Designing a minibinder against an RTX toxin-activating acyltransferase

The target is an RTX toxin-activating lysine-acyltransferase from Alphaproteobacteria, possibly a single domain of it: MAETVQKSQAANKADTGGTTRPAPTVASVLGEICWLFSMTPSHRHFFMADLDWLVIPPVVRNQFRVYRDSKGRPVGLVLWAKLDEEAEQRLLSGSARLRPQDWDSGDRYWIIDVVDLSKGQRAKGMIEDMAKTALKDVVFKYHRTDSAGNRSVVSSDAL

The starting binder has 91 residues: SREEEISNLFFDLAVLINAGKDDPARRAEIEAELRRKLPPEDHELVEGITRYFRNPIFRRGRTPEELRIIIDRILGDRPDAREWAREIREE

Modelled complex:
């Protein structure tokens, strides 16, 4: 694999002053995420109302990473949360979704959603990249799906 | 009708998975009935829908009305549903 997924922090606003591109707006980030969702079978049947709890909260908190190909096109997305114990237990029980306020309610780090236009070929590398970059100083958890469709919890300690 | 029975079985399956309670006997009953009623080329829909609703992000907190809407949309065009199910499995 010659090109790893190109990393991007689409919502970060670091104005270096020397060479300036406009910082992405929340709306432009939402546009790219909606495009990624529309191209992904697991997200295609989302409701617009789901943006309010799944997408907007991490975007406005800069708890997302857009991965890009060599031409700068979005090809992947990672959304993460910082949960308190109560929110983590709801996520583990599988019976409740995150509320908007849950996304930074504590210090239990989770990758909540991974979108990969390569149908999973890049997802492992994206998670490993997160462990080396934005989430390098924390232990985080995520769900992994095996070939039979069963989901389990994985800790970044096991990477 | 047979199509209504199939749609209702997939809805029952989605409700069972969305509740998050493990009832493997009931799930196996629904899946077996679906495989009996569906032609072989549609059997992959059982796996695709099951895999879709096991994803905790995408089905969590769904009302029965929302689950019905999702099931009806998935099943609305059978060739598209089969392709979608293959893609779900590949993710």
């Amino acid at each position: 694999m010659a090109e790893t997924v190109q990393k991007s922090q689409a919502a970060n606003k670091a104005d270096t002053g020397g060479t300036t591109r406009p910082a992405p707006t929340v709306a432009s980030v939402l546009g790219e995420i909606c495009w990624l969702f529309s191209m992904t079978p697991s997200h295609r049947h989302f409701f617009m109302a789901d943006l309010d709890w799944l997408v907007i909260p991490p975007v406005v908190r800069n708890q997302f990473r857009v991965y890009r190909d060599s031409k700068g096109r979005p090809v992947g997305l990672v959304l993460w949360a910082k949960l308190d114990e109560e929110a983590e237990q709801r996520l583990l029980s599988g019976s409740a979704r995150l509320r908007p306020q849950d996304w930074d309610s504590g210090d239990r780090y989770w990758i909540i959603d991974v979108v990969d236009l390569s149908k999973g070929q890049r997802a492992k590398g994206m998670i490993e990249d997160m462990a080396k970059t934005a989430l390098k100083d924390v232990v985080f958890k995520y769900h992994r799906t095996d070939s039979a469709g069963n989901r389990s919890v994985v800790s970044s300690d096991a990477l | 009708s047979r199509e209504e029975e199939i749609s209702n079985l997939f809805f029952d399956l989605a409700v069972l998975i969305n509740a998050g309670k493990d009832d493997p006997a009931r799930r196996a009953e629904i899946e077996a009935e679906l495989r009996r009623k569906l032609p072989p080329e549609d059997h992959e829909l059982v796996e695709g829908i099951t895999r879709y609703f096991r994803n905790p992000i995408f089905r969590r907190g769904r009302t029965p009305e929302e689950l019905r809407i999702i099931i009806d949309r998935i099943l609305g065009d059978r060739p598209d549903a089969r392709e979608w199910a293959r893609e779900i499995r590949e993710e």

The binder's loop around I57 and F58 lies against target F46, I112 and D113. Its fourth helix covers target H45 and F47, while its fifth meets target P41, S42, R44 and K119. All structures and binding outcomes here are computational predictions, not measurements. Each variant is made from, and compared with, the best design so far.

Should R54->Y be avoided? Not necessarily; predicted binding is about the same. In the binder's third helix, arginine hydrogen-bonds to target N150, whereas the tyrosine bonds through its backbone to target R151. The N150 bond appears dispensable, and the edit is not kept.

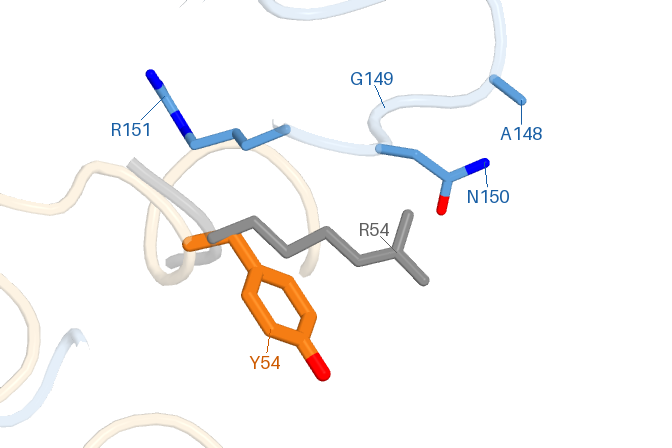
R54->Y near target N150 and R151, with the old side chain gray, the new one orange and target residues blue. The close-ups each come from a single predicted structure, whose polar contacts are dashed; the text counts only contacts that most of the models share.

What happens to binding with R73->Y/E87->D? The prediction is roughly unchanged. In the fourth helix, tyrosine rests on target H45, which arginine only grazed. In the fifth, the shorter aspartate keeps the salt bridge to target K119 but loses the one to R44. Gain and loss may cancel, and neither edit is retained.

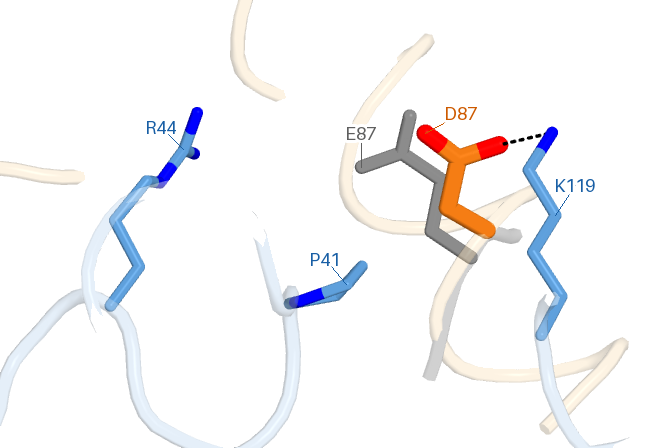
E87->D beside target P41, R44 and K119.

Might the W84->Y/E87->W variant bind more poorly? Yes, poorer binding is expected. Both positions lie in the fifth helix. Tyrosine still contacts target P41 and H45 but lacks tryptophan's hydrogen bond to the P41 backbone. W87 lies against target T40, P41 and K119, without glutamate's salt bridges. Either polar loss could be responsible, and the starting design stands.

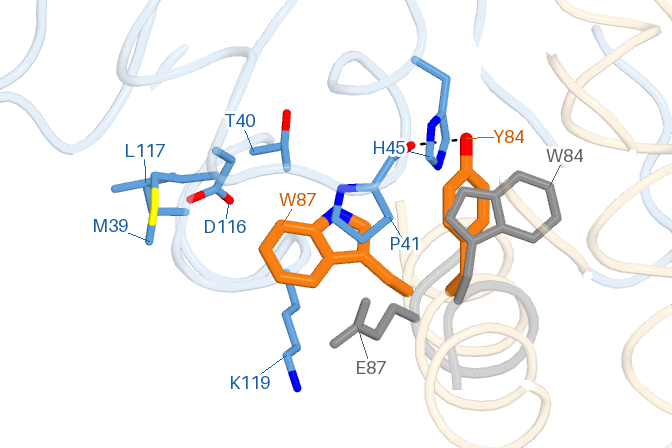
W84->Y/E87->W among target T40, P41, H45 and K119.

Up, down, or flat: binding after G61->A/R62->N? Far down in the prediction, so both are discarded. No reliable pose emerges, leaving the new contacts unknown. In the original loop, R62 lies on target F47 and forms a salt bridge with D50, which neutral asparagine cannot do. Alanine may also restrict a backbone shape that glycine allows.

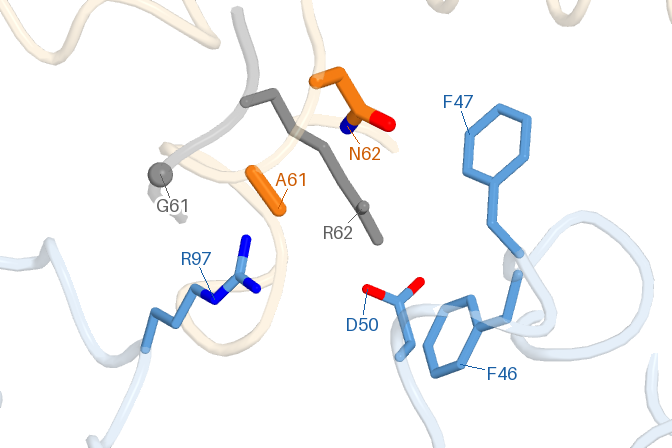
G61->A/R62->N near target F47, D50 and R97.

Should E66->S/I70->E be avoided? Not necessarily; the pair is predicted to be neutral. In the fourth helix, serine preserves the contact with target F47, while E70 only brushes the ring that isoleucine covered. This edge seems tolerant of polar side chains, but neither edit goes forward.

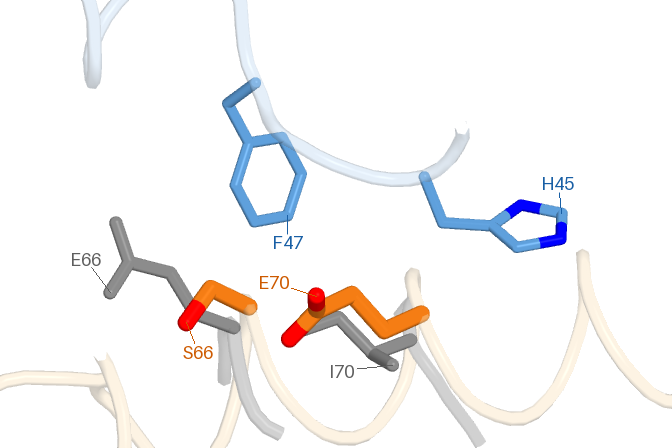
E66->S/I70->E beside target H45 and F47.

What happens if we go with I57->T/R60->M? Predicted binding improves, making this the best design so far. In the loop, isoleucine simply leaned on target I112. Threonine contacts target F46, L54 and D113, and hydrogen-bonds to D113 and the I112 backbone. Methionine gives up arginine's bond to the target G94 backbone and settles against target W53, L91 and R97. A hydroxyl among polar partners and a flexible, oily chain on a largely hydrophobic patch both make sense, though their contributions cannot be separated.

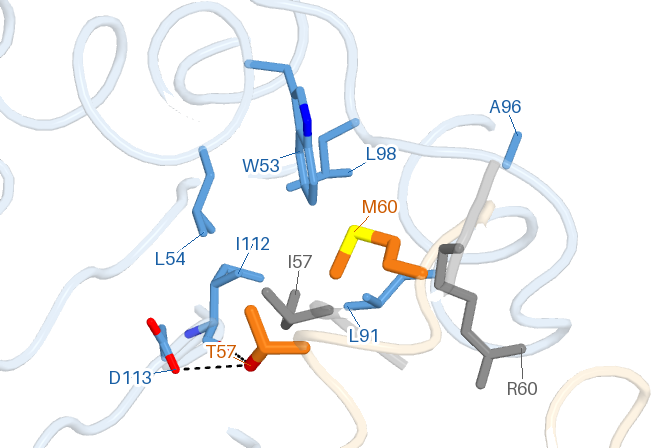
I57->T/R60->M among target W53, L54, L91, I112 and D113.

Might the N18->V/I70->V variant bind more poorly? No; it is predicted to bind better, and both edits carry forward. Position 18, in the first helix, has no lasting target contact before or after. V70 touches target H45 and F47 just as isoleucine did. The contacts do not explain the gain.

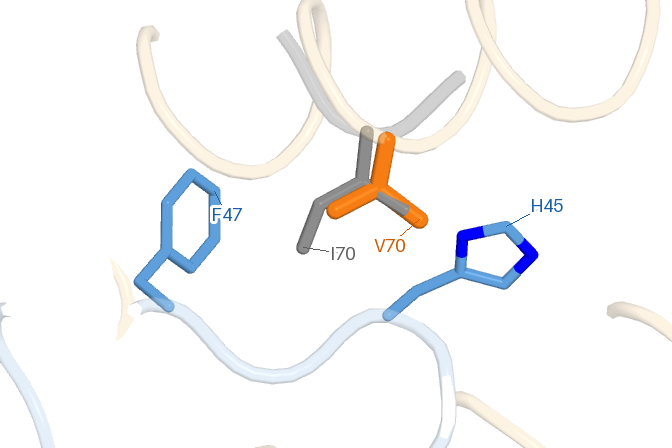
I70->V against target H45 and F47.

Up, down, or flat: binding after Y52->L? Up in the prediction, and leucine stays. In the third helix, tyrosine lay against target S42 and H45 and hydrogen-bonded to the H45 and F46 backbone; leucine hardly reaches the target. Meanwhile, binder E90 gains a salt bridge to target K119, and binder E91 gains contacts with target P41 and S42. Perhaps the smaller residue lets the binder seat better.

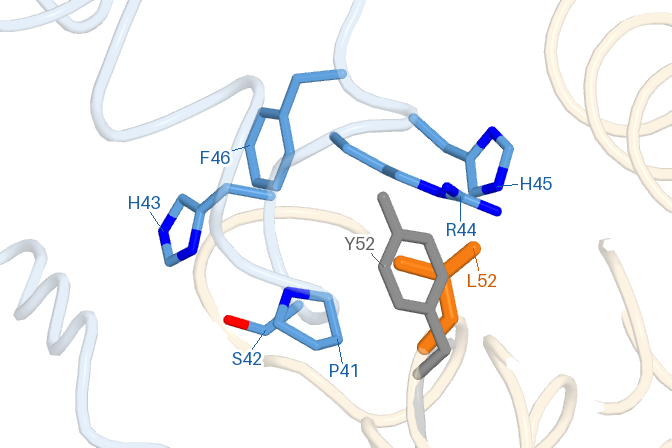
Y52->L near target S42, H45 and F46.

Should F58->L/E66->D be avoided? Yes, predicted binding drops, and the pair is rejected. Leucine in the loop still touches target F46, though without an aromatic ring. Aspartate stays on target F47 but loses the salt bridge that E66 now makes with target R97. Serine was tolerated at 66 in an earlier design, so the missing ring may matter, but neither edit is tested alone.

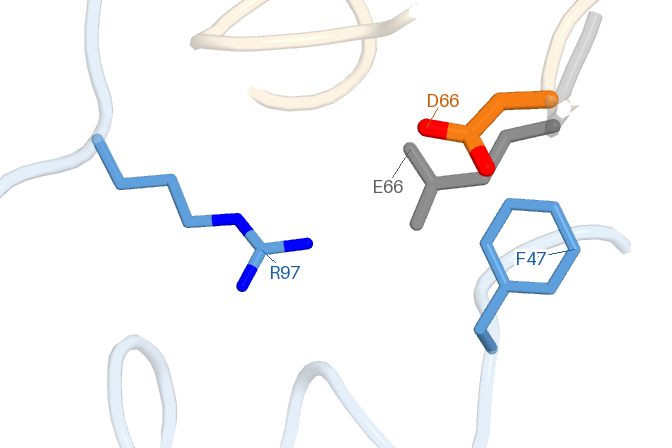
E66->D beside target F47 and R97.

What happens to binding with N55->A/G61->M? It is predicted to get much weaker, so neither is kept. Loop position 55 only skims target S42 either way. M61 presses against target W53 and R97, and glycine's backbone hydrogen bond to target G94 disappears. Binder M60 also loses its W53 contact and its bond to R97, suggesting that the added side chain displaces its neighbor.

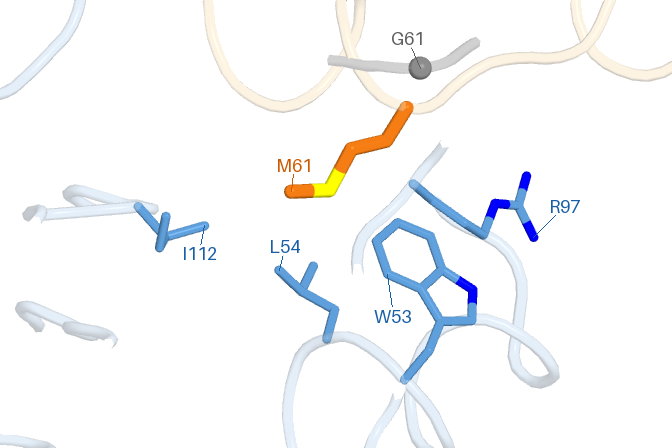
G61->M near target W53, L54 and R97, with the old binder laid onto the new pose.

Might the E91->R variant bind more poorly? No; predicted binding is similar. The binder's terminal glutamate touches target P41, S42 and K119 and hydrogen-bonds to S42. Arginine loses that hold and merely grazes target K119 and G120, so these contacts apparently contribute little. The edit is not adopted.

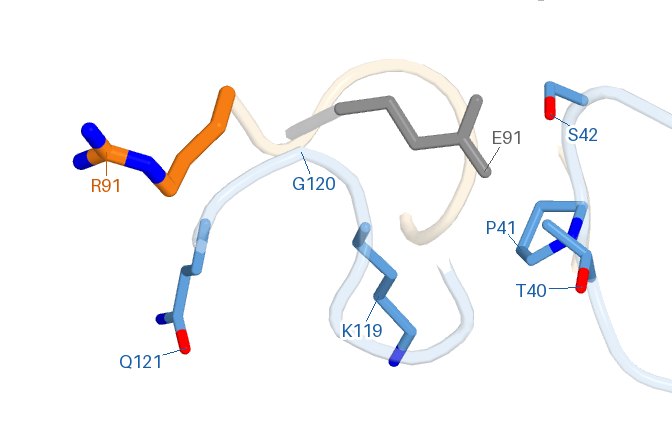
E91->R near target P41, S42, K119 and G120.

Up, down, or flat: binding after T57->Y/I88->L? Sharply down in the prediction, and both are dropped. Tyrosine keeps the bond to the target I112 backbone but loses the one to D113, along with the contacts to target F46 and L54. Its ring may be too bulky here. In the fifth helix, leucine meets target P41 and S42 as isoleucine did.

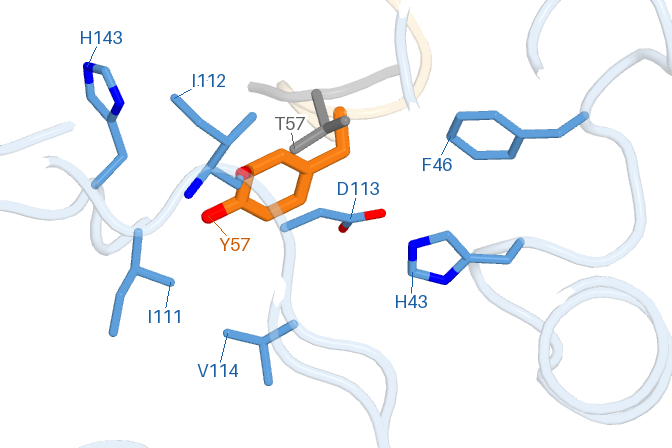
T57->Y among target F46, I112, D113 and H143.

Should R54->V/E91->Q be avoided? Not necessarily; computed binding is about level. Valine keeps arginine's contact with target G149 and adds T145. Glutamine still touches target P41 and K119 and bonds to the S42 backbone. Neither position seems to need its charge, and the best design so far stands.

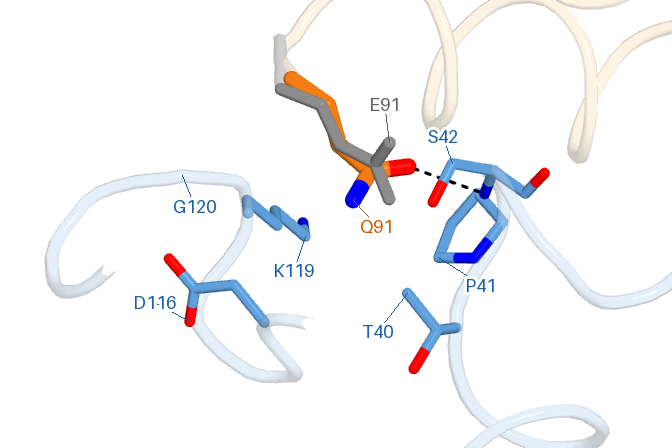
E91->Q beside target P41, S42 and K119.

What happens if we go with M60->K/I74->L? Predicted binding weakens, so the pair is set aside. Lysine leaves target W53 and L91 for G94, and the backbone hydrogen bonds from binder T57 to target I112 and from binder G61 to target G94 vanish. In the fourth helix, leucine preserves the contact with target H45. The likelier cause is a charged side chain abandoning the hydrophobic patch.

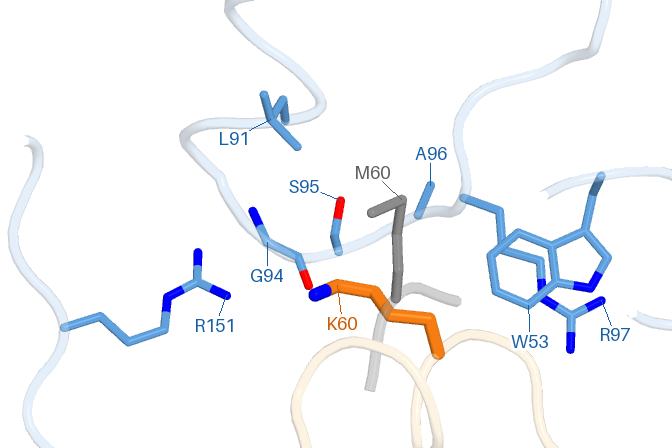
M60->K near target W53, L91, G94 and R97.

Might the I88->L variant bind more poorly? No; binding is expected to be similar, and the edit is not kept. Both side chains rest on target P41 and S42. Since leucine alone is tolerated, the large predicted loss with T57->Y/I88->L points to the tyrosine.

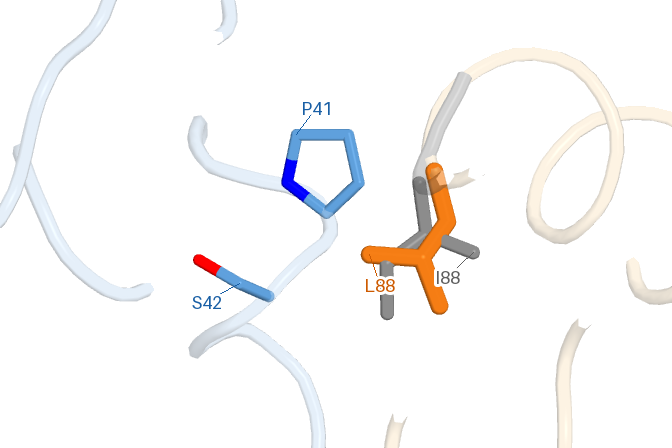
I88->L against target P41 and S42.

The overall best design carries N18->V/Y52->L/I57->T/R60->M/I70->V and is predicted to bind far better than the start: SREEEISNLFFDLAVLIVAGKDDPARRAEIEAELRRKLPPEDHELVEGITRLFRNPTFRMGRTPEELRIVIDRILGDRPDAREWAREIREE

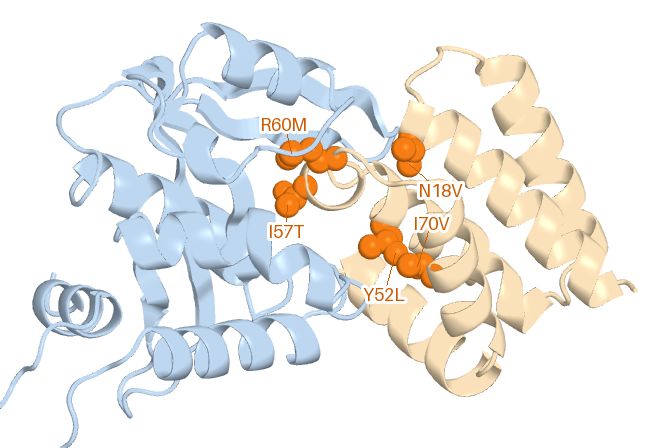
The final complex, with the target pale blue, the binder pale orange and side chains that differ from the start as orange spheres.

For this target, the predictions favor a closely fitted binder loop: a small hydrogen-bonding residue at 57 for target I112 and D113, and a hydrophobic chain at 60 for target W53 and L91. Evidence from paired edits also supports keeping an aromatic at 58 against target F46, glycine at 61 beside target G94, and arginine at 62 for target D50.

Beyond the loop, the predictions favor leucine over tyrosine at 52, and the valine pair at 18 and 70. They support keeping tryptophan at 84 and an acid at 87, facing target P41 and K119, while binder positions 54 and 91 tolerate varied chemistry. The chief things to avoid appear to be bulk at 57, a positive charge at 60 and any side chain at 61.